The target is a surface-adhesin protein E-like domain-containing protein from Alphaproteobacteria. The site considered here spans several strands and their neighboring loops, with a mix of hydrophobic, polar and charged side chains.

Target sequence: MIKKLIIFFTLFIVFFSNKAFADWEKFGETESATYYINFNETSYDDKYIYYWVLTDYFKEQENSFITSKYFSKKVYKQTDCKRFRTSAMQIILYENKMSEGNILINESYKESSFTTPIFESIGFEELEQICSHIEK

Starting nanobody (VHH): EVQLVESGGGVVQPGGSLRLSCAASGFTISDYFMAWYRQAAGIERELIASITSSGSAYYVDSVKGRFTISRDNSENTMYLQMNSLRAEDTGLYYCARLGPEGFERDYWGQGTLVTVSS

Folding the sequences together gives this model.
């Protein structure tokens, strides 16, 4: 009885835990937010890797620009690992943490604008993580 | 080589109108989120209006209904139409290009002065 119950709970926990980790992997943290990459939803052409970055803020963000409050954002990235440069393709702001709740802004950029992240920034860590992922 | 040049500021009476222009060079204005900021004496610059690359416009409450942000892509120029001006609208007006990931400013213009006084 007890052994069967323990096995059942163990399988349930592992299954649930694996699904949660498979979507977002933490790669960094600042004083304001935790940062994640979704390695399971990457795509790659000959030059670029495409992926989502999630920023999960510790405090509700207020931005008079959009006249709404939000807790998280997703940015779709196009990254050139050879040149170590990245471009934002799309930005989505979410009402709640971890990309949950109502979408407050969902805007795409018409054209790429590549930037090189500053050494030791969260953007530098992002590119190190995503670019080492494709080398694996 | 990114440049933003504001123009159209001046002295107007309360209730008057002005149209500010922001001529952009070194990039295509419709590819970026763009904004107008205002700086009154002794105060930090404040965001007042913005336009996304898709053309959606946003305003702070103090200017909603009075100010209109727009752009002319063929002239690579952004505009701010200011109507029903008030004394508290006095200040230096800047256009800005916003960064792609969080509405941070990455380039500024030099500013154009708007004075609203009777």
């Amino acid at each position: 009885m007890i052994k069967k119950l323990i096995i059942f709970f163990t399988l349930f926990i592992v299954f649930f835990s694996n699904k949660a980790f498979a979507d977002w992997e933490k790669f960094g943290e600042t004083e304001s937010a935790t940062y994640y990459i979704n390695f399971n939803e990457t795509s790659y052409d000959d030059k670029y890797i495409y992926y989502w970055v999630l920023t999960d803020y510790f405090k509700e963000q207020e931005n008079s620009f959009i006249t709404s409050k939000y807790f998280s954002k997703k940015v779709y990235k196009q990254t050139d690992c050879k040149r170590f440069r990245t471009s934002a393709m799309q930005i989505i702001l979410y009402e709640n943490k971890m990309s949950e709740g109502n979408i407050l802004i969902n805007e795409s950029y018409k054209e790429s604008s590549f930037t090189t992240p500053i050494f030791e920034s969260i953007g530098f860590e992002e590119l190190e993580q995503i670019c080492s992922h494709i080398e694996k | 080589e990114v440049q933003l040049v504001e123009s159209g500021g001046g002295v107007v009476q309360p209730g008057g109108s002005l149209r500010l222009s922001c001529a952009a060079s070194g990039f295509t204005i419709s590819d970026y989120f763009m904004a107008w900021y205002r700086q009154a004496a002794g105060i930090e610059r404040e965001l007042i209006a913005s336009i996304t690359s898709s053309g959606s416009a946003y305003y702070v409450d103090s200017v909603k209904g009075r100010f209109t942000i727009s752009r002319d892509n063929s002239e690579n120029t952004m505009y701010l139409q200011m109507n029903s001006l008030r004394a508290e609208d006095t200040g230096l007006y800047y256009c800005a290009r916003l960064g792609p990931e969080g509405f941070e400013r990455d380039y500024w213009g030099q500013g154009t002065l708007v004075t609203v006084s009777s």

Residues are numbered sequentially along each chain, not by an antibody scheme. Every structure and every verdict on binding here comes from computation rather than experiment. Each round modifies the running best, and its substitutions carry forward only if the variant ranks higher.

Round 1 makes Glu104Ser in CDR3, and the variant ranks lower than the start. Neither design can be placed reliably on the target, so there are no contacts to explain the result.

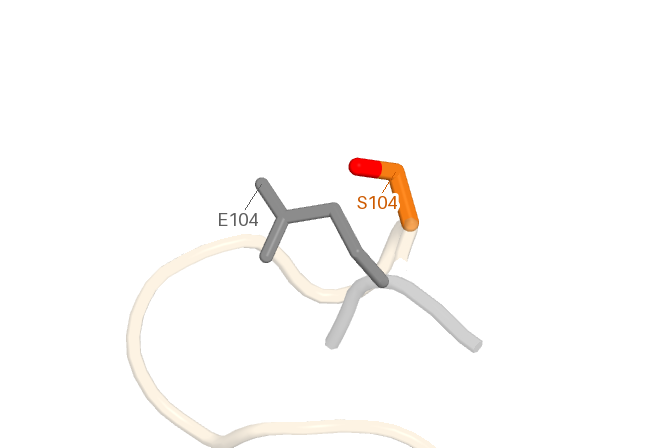
Glu104Ser is shown with the old side chain gray and the new one orange; target residues, blue in these close-ups, are too distant to appear. Dashes in these pictures mark polar contacts in a single prediction; a bond that most other predictions lack is treated as absent in the text.

Round 2 combines Phe33Ile + Tyr59Phe, in CDR1 and CDR2, and ranks worse. The pair removes an aromatic ring and a hydroxyl, but the binding mode is still uncertain and neither loss can be singled out.

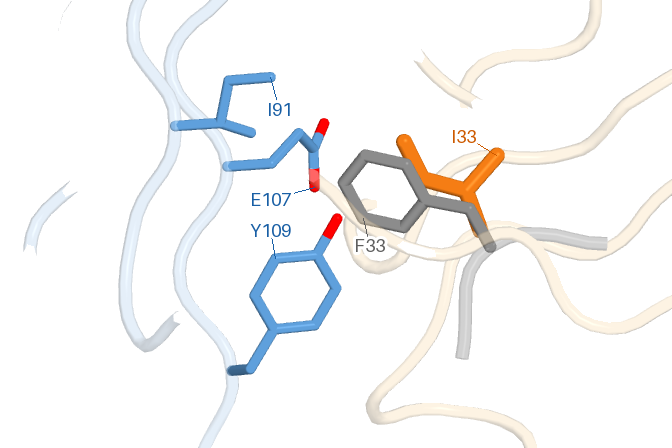
Phe33Ile is shown with target Ile91, Glu107 and Tyr109.

Round 3 introduces Arg105Pro in CDR3, which ranks better and becomes the running best. The nanobody now has a defined position on the target, although the proline itself makes no lasting contact. Proline restricts the backbone, so it may help by shaping the loop; removing the positive charge could also matter.

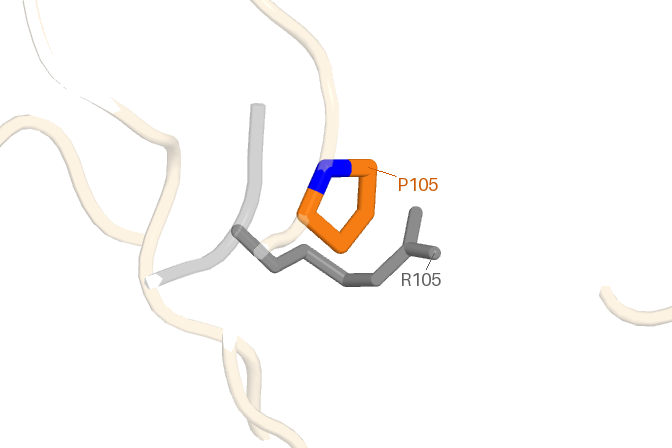
Arg105Pro is shown with no target residue near enough to draw.

In round 4, Ser53Tyr in CDR2 is predicted to bind worse. The serine hydrogen-bonds to the backbone of target Ser108 and Lys110 and rests against target Tyr109, whereas the variant has no dependable placement. A large ring probably cannot fit where a short side chain reaches the target's backbone.

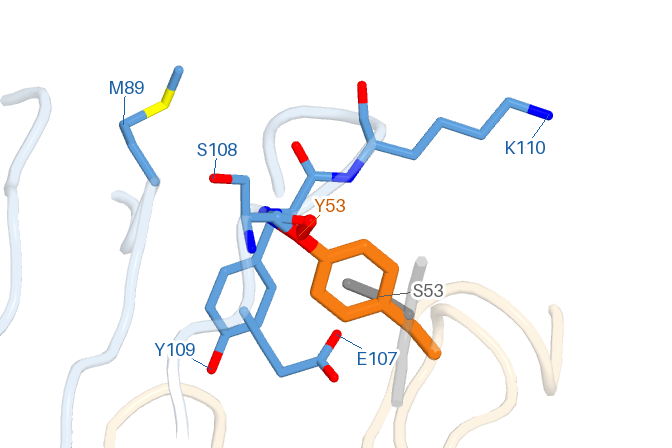
Ser53Tyr is shown with target Glu107, Ser108, Tyr109 and Lys110.

Round 5 tries Ser50Arg in CDR2, and the design ranks far lower. The serine touches target Phe65 and hydrogen-bonds to its backbone; with arginine, the modelled complex becomes uncertain. A likely cause is the cost of burying a charge beside a hydrophobic ring.

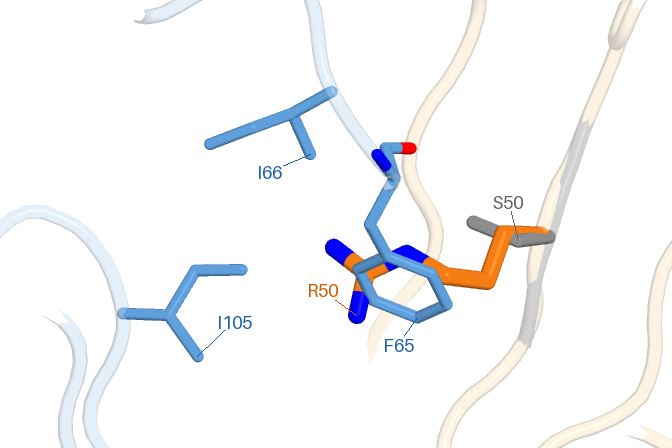
Ser50Arg, laid onto the earlier design's pose, is shown with target Phe65, Ile66 and Ile105.

Tyr58Val, in CDR2, ranks worse in round 6. The tyrosine lies against target Phe65 and Ile66 and hydrogen-bonds to target Glu107. Valine has neither the reach nor the hydroxyl to do both jobs, which may be why no clear binding mode emerges.

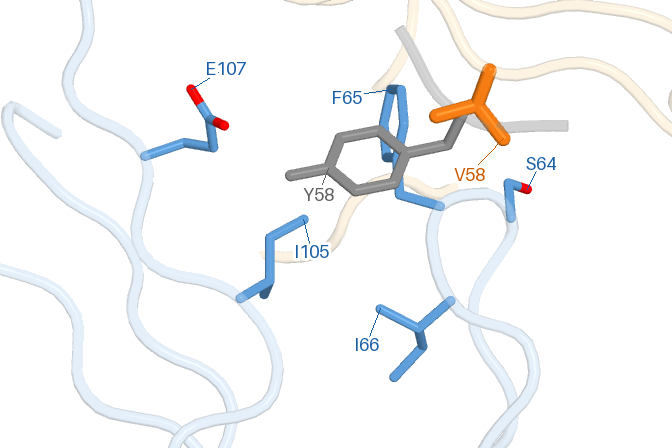
Tyr58Val is shown with target Phe65, Ile66 and Glu107.

Round 7 brings Glu101Ile to CDR3 and ranks lower. The glutamate forms a salt bridge with target Lys77, contacts target Val75 and makes a backbone hydrogen bond to target Lys73, though it also sits near the like charge of target Glu126. The isoleucine variant cannot be positioned with confidence, suggesting that the salt bridge outweighs that repulsion.

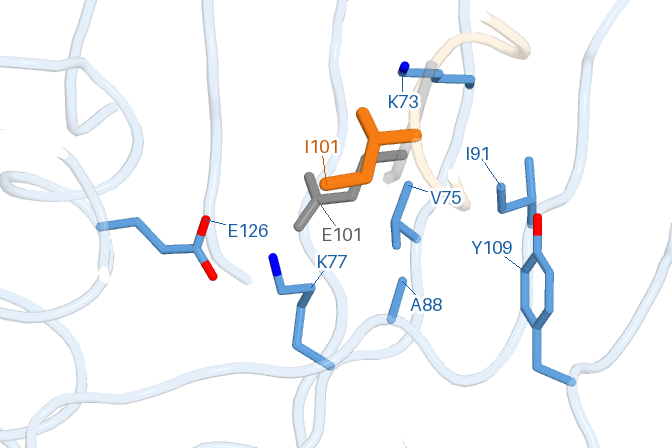
Glu101Ile is shown with target Lys73, Val75, Lys77 and Glu126.

With Phe33Asp in CDR1, the round 8 design is predicted to bind far worse. The phenylalanine sits against target Phe65 and Tyr109, and replacing it leaves the complex poorly defined. A small, charged carboxylate seems a poor partner for those aromatic rings.

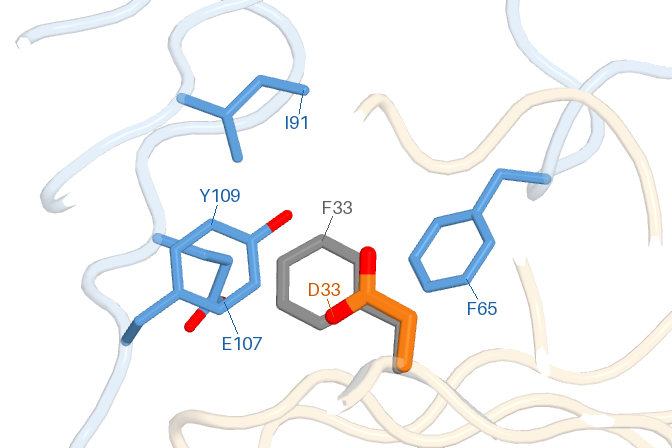
Phe33Asp, laid onto the earlier design's pose, is shown with target Phe65, Ile91, Glu107 and Tyr109.

Round 9 pairs Asp31Tyr + Ser50Trp, ranks higher and takes over as the running best. In CDR1, an aspartate unfavorably close to target Glu111 gives way to a tyrosine that leans on it. In CDR2, tryptophan gives up the serine's hydrogen bond but covers target Phe65 and Ile105, while binder Phe33 and Thr52 lose contact with that phenylalanine. Relieved repulsion and hydrophobic burial could each contribute. That tryptophan fits at position 50 also suggests bulk alone is not arginine's problem there.

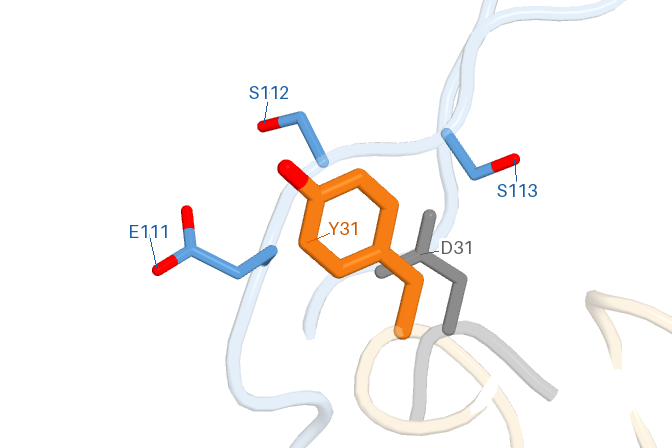
Asp31Tyr is shown with target Glu111, Ser112 and Ser113.

Round 10 tests Ser53Phe + Pro100Val, which ranks far worse. Beforehand, the serine hydrogen-bonds to the backbone of target Lys110, and the CDR3 proline's backbone bonds to target Tyr109; afterward, no reliable arrangement is found. A ring at position 53 may again crowd the target, and losing proline may loosen the loop, but the effects cannot be separated.

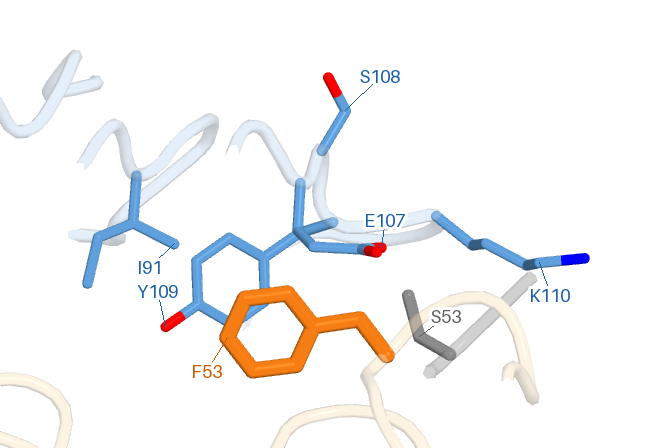
Ser53Phe is shown with target Glu107, Ser108, Tyr109 and Lys110.

In round 11, Tyr32His + Ser53Gly ranks lower. The CDR1 tyrosine's hydrogen bond to target Ser113 and the serine's to the backbone of target Lys110 both give way to glancing contact. New hydrogen bonds, from binder Tyr31 to target Glu111 and from binder Thr52 to target Glu107, apparently fail to compensate.

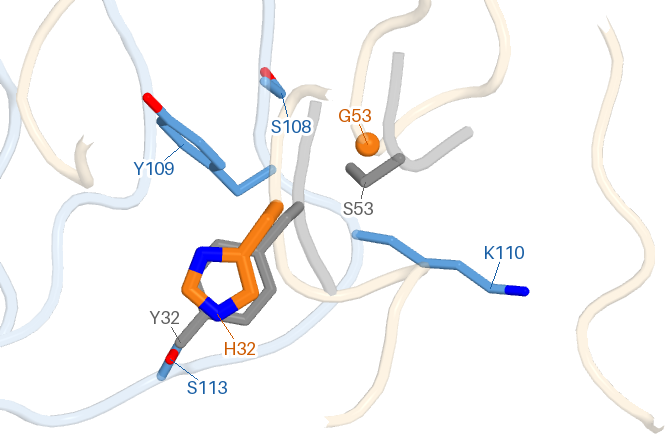
Tyr32His + Ser53Gly is shown with target Ser108, Tyr109, Lys110 and Ser113.

Round 12 makes Phe33Tyr, which is predicted to bind far better and is kept. The phenylalanine contacts target Ile91, Glu107 and Tyr109; the tyrosine keeps only Glu107, and the nanobody shifts on the target. Binder Thr28 now hydrogen-bonds to target Glu111 through both backbone and side chain, and binder Tyr31 reaches target Lys110. In exchange, binder Tyr32 and Ser53 lose their hydrogen bonds to target Ser113 and Lys110, and binder Thr52 leaves target Glu107. The added hydroxyl may suit this partly polar surface, but the gain seems to come through repositioning, since the tyrosine shows no hydrogen bond of its own to the target.

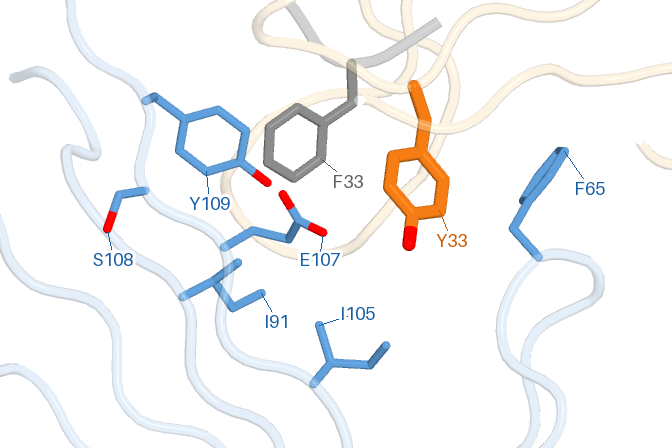
Phe33Tyr is shown with target Phe65, Ile91, Glu107 and Tyr109.

Ser54Tyr in CDR2 ranks better in round 13 and joins the running best. Neither residue holds a consistent contact with the target, so the effect is presumably indirect. Binder Tyr32 gains packing and a hydrogen bond with target Glu111, and binder Ala35 meets target Phe65. Meanwhile, binder Gly102 loses a backbone hydrogen bond to target Asn63, and binder Phe103 parts from target Leu93.

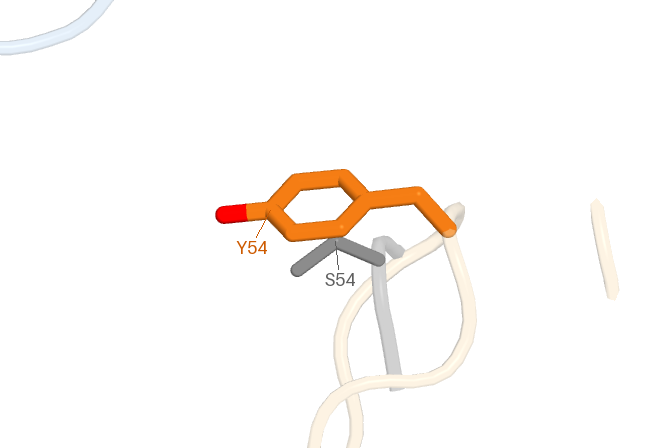
Ser54Tyr is shown with no target residue near enough to draw.

Round 14 applies Tyr31Gly + Leu98Phe, and the design ranks far lower. The tyrosine lies along target Lys110 and Glu111 and the CDR3 leucine against target Phe65, while the variant's placement is unresolved. Glycine removes a packing surface and phenylalanine may overfill the leucine's space; either or both could be responsible.

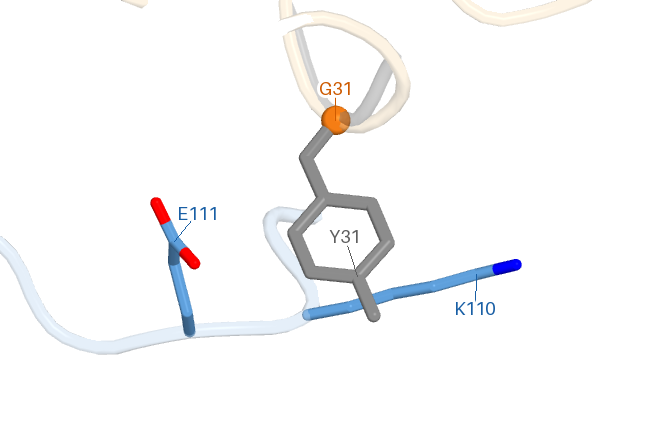
Tyr31Gly, laid onto the earlier design's pose, is shown with target Lys110 and Glu111.

In round 15, Tyr31Arg is predicted to bind worse. Arginine trades the ring's packing on target Lys110 and Glu111 for a salt bridge with that glutamate. Binder Tyr32 and Tyr33 pick up other contacts, but Tyr32 leaves target Tyr109, and binder Thr28 loses its hydrogen bonds to target Glu111. The charge pair appears to be worth less than the arrangement it disturbs.

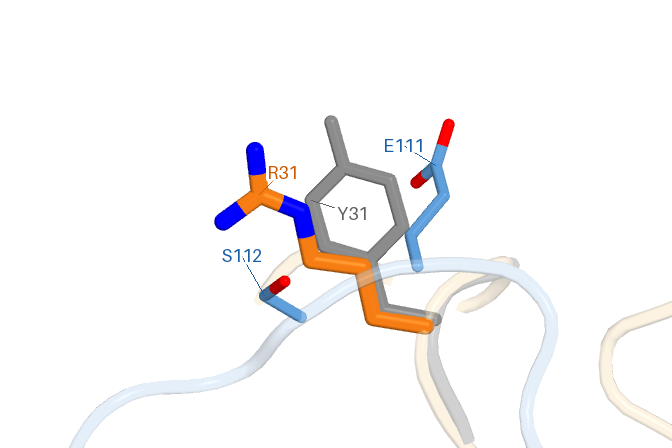
Tyr31Arg, with the old binder laid onto the new pose, is shown with target Glu111 and Ser112.

Round 16 puts Leu98Pro into CDR3 and ranks worse. Both residues touch target Phe65, and binder Glu104 even gains a hydrogen bond to target Asn63, so the contacts do not explain the drop.

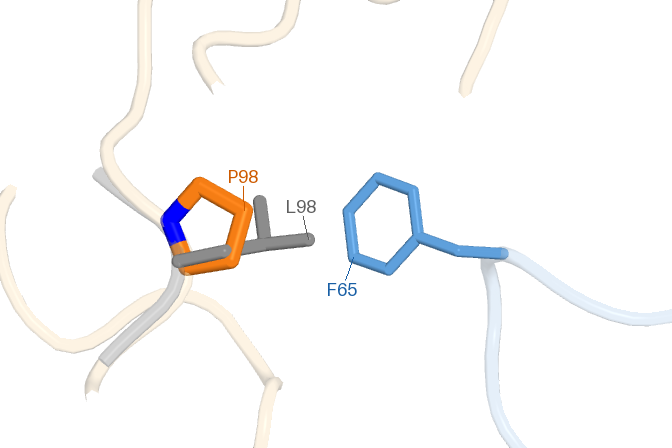
Leu98Pro is shown with target Phe65.

Round 17 combines Tyr33Ala + Trp50Val, which ranks far worse. Alanine no longer reaches target Glu107, while valine still meets target Phe65 with a much smaller side chain. The nanobody moves: binder Tyr32 and Tyr37 gain hydrogen bonds to target Ser113 and Ser64, respectively, but binder Thr28 lets go of target Glu111 and binder Tyr31 of target Lys110. One or both rings probably help hold the favored orientation.

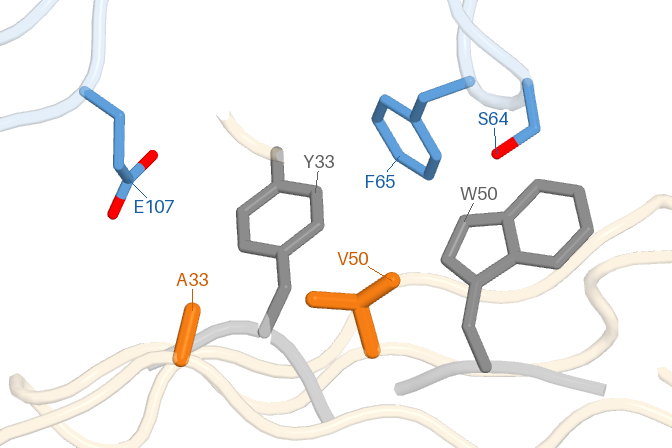
Tyr33Ala + Trp50Val is shown with target Ser64, Phe65 and Glu107.

The overall best is the round 13 design, carrying Asp31Tyr + Phe33Tyr + Ser50Trp + Ser54Tyr + Arg105Pro. It ranks far better than the start, and its interface is predicted with confidence.

Final sequence: EVQLVESGGGVVQPGGSLRLSCAASGFTISYYYMAWYRQAAGIERELIAWITSYGSAYYVDSVKGRFTISRDNSENTMYLQMNSLRAEDTGLYYCARLGPEGFEPDYWGQGTLVTVSS

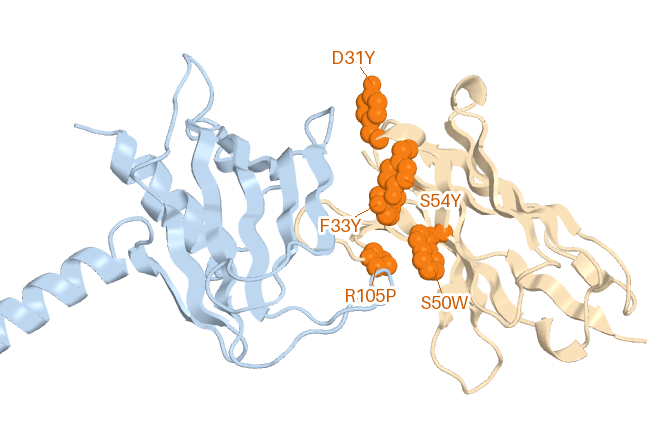
The final complex is shown with the target pale blue, the binder pale orange and the side chains that differ from the start as orange spheres.

The predictions favor a binder that surrounds target Phe65 with hydrophobic and aromatic side chains. Here these are binder Ala35, Trp50, Leu98 and Phe103, with Tyr37 and Leu47 from the framework; Phe103 also reaches target Ile91 and Ile105. In CDR3, they favor a glutamate at 101 to pair with target Lys77, alongside binder Pro100 against target Ala88 and Tyr109, and binder Arg97 bonded to target Ser113.

Along the target stretch from Glu107 to Glu111, they favor neutral side chains that can pack or hydrogen-bond: tyrosines at binder positions 31, 32 and 33, threonine at 28 and a small serine at 53. Tyrosine at 33 gives the largest predicted gain from a single substitution, while binder Pro105 and Tyr54 appear to help indirectly.

The predictions disfavor charge at binder positions 33 and 50, arginine at 31, a ring at 53, valine at 58, proline at 98 and isoleucine in place of the acid at 101. Shrinking the aromatics at 31, 33 and 50 also looks costly, though that evidence comes mainly from paired substitutions.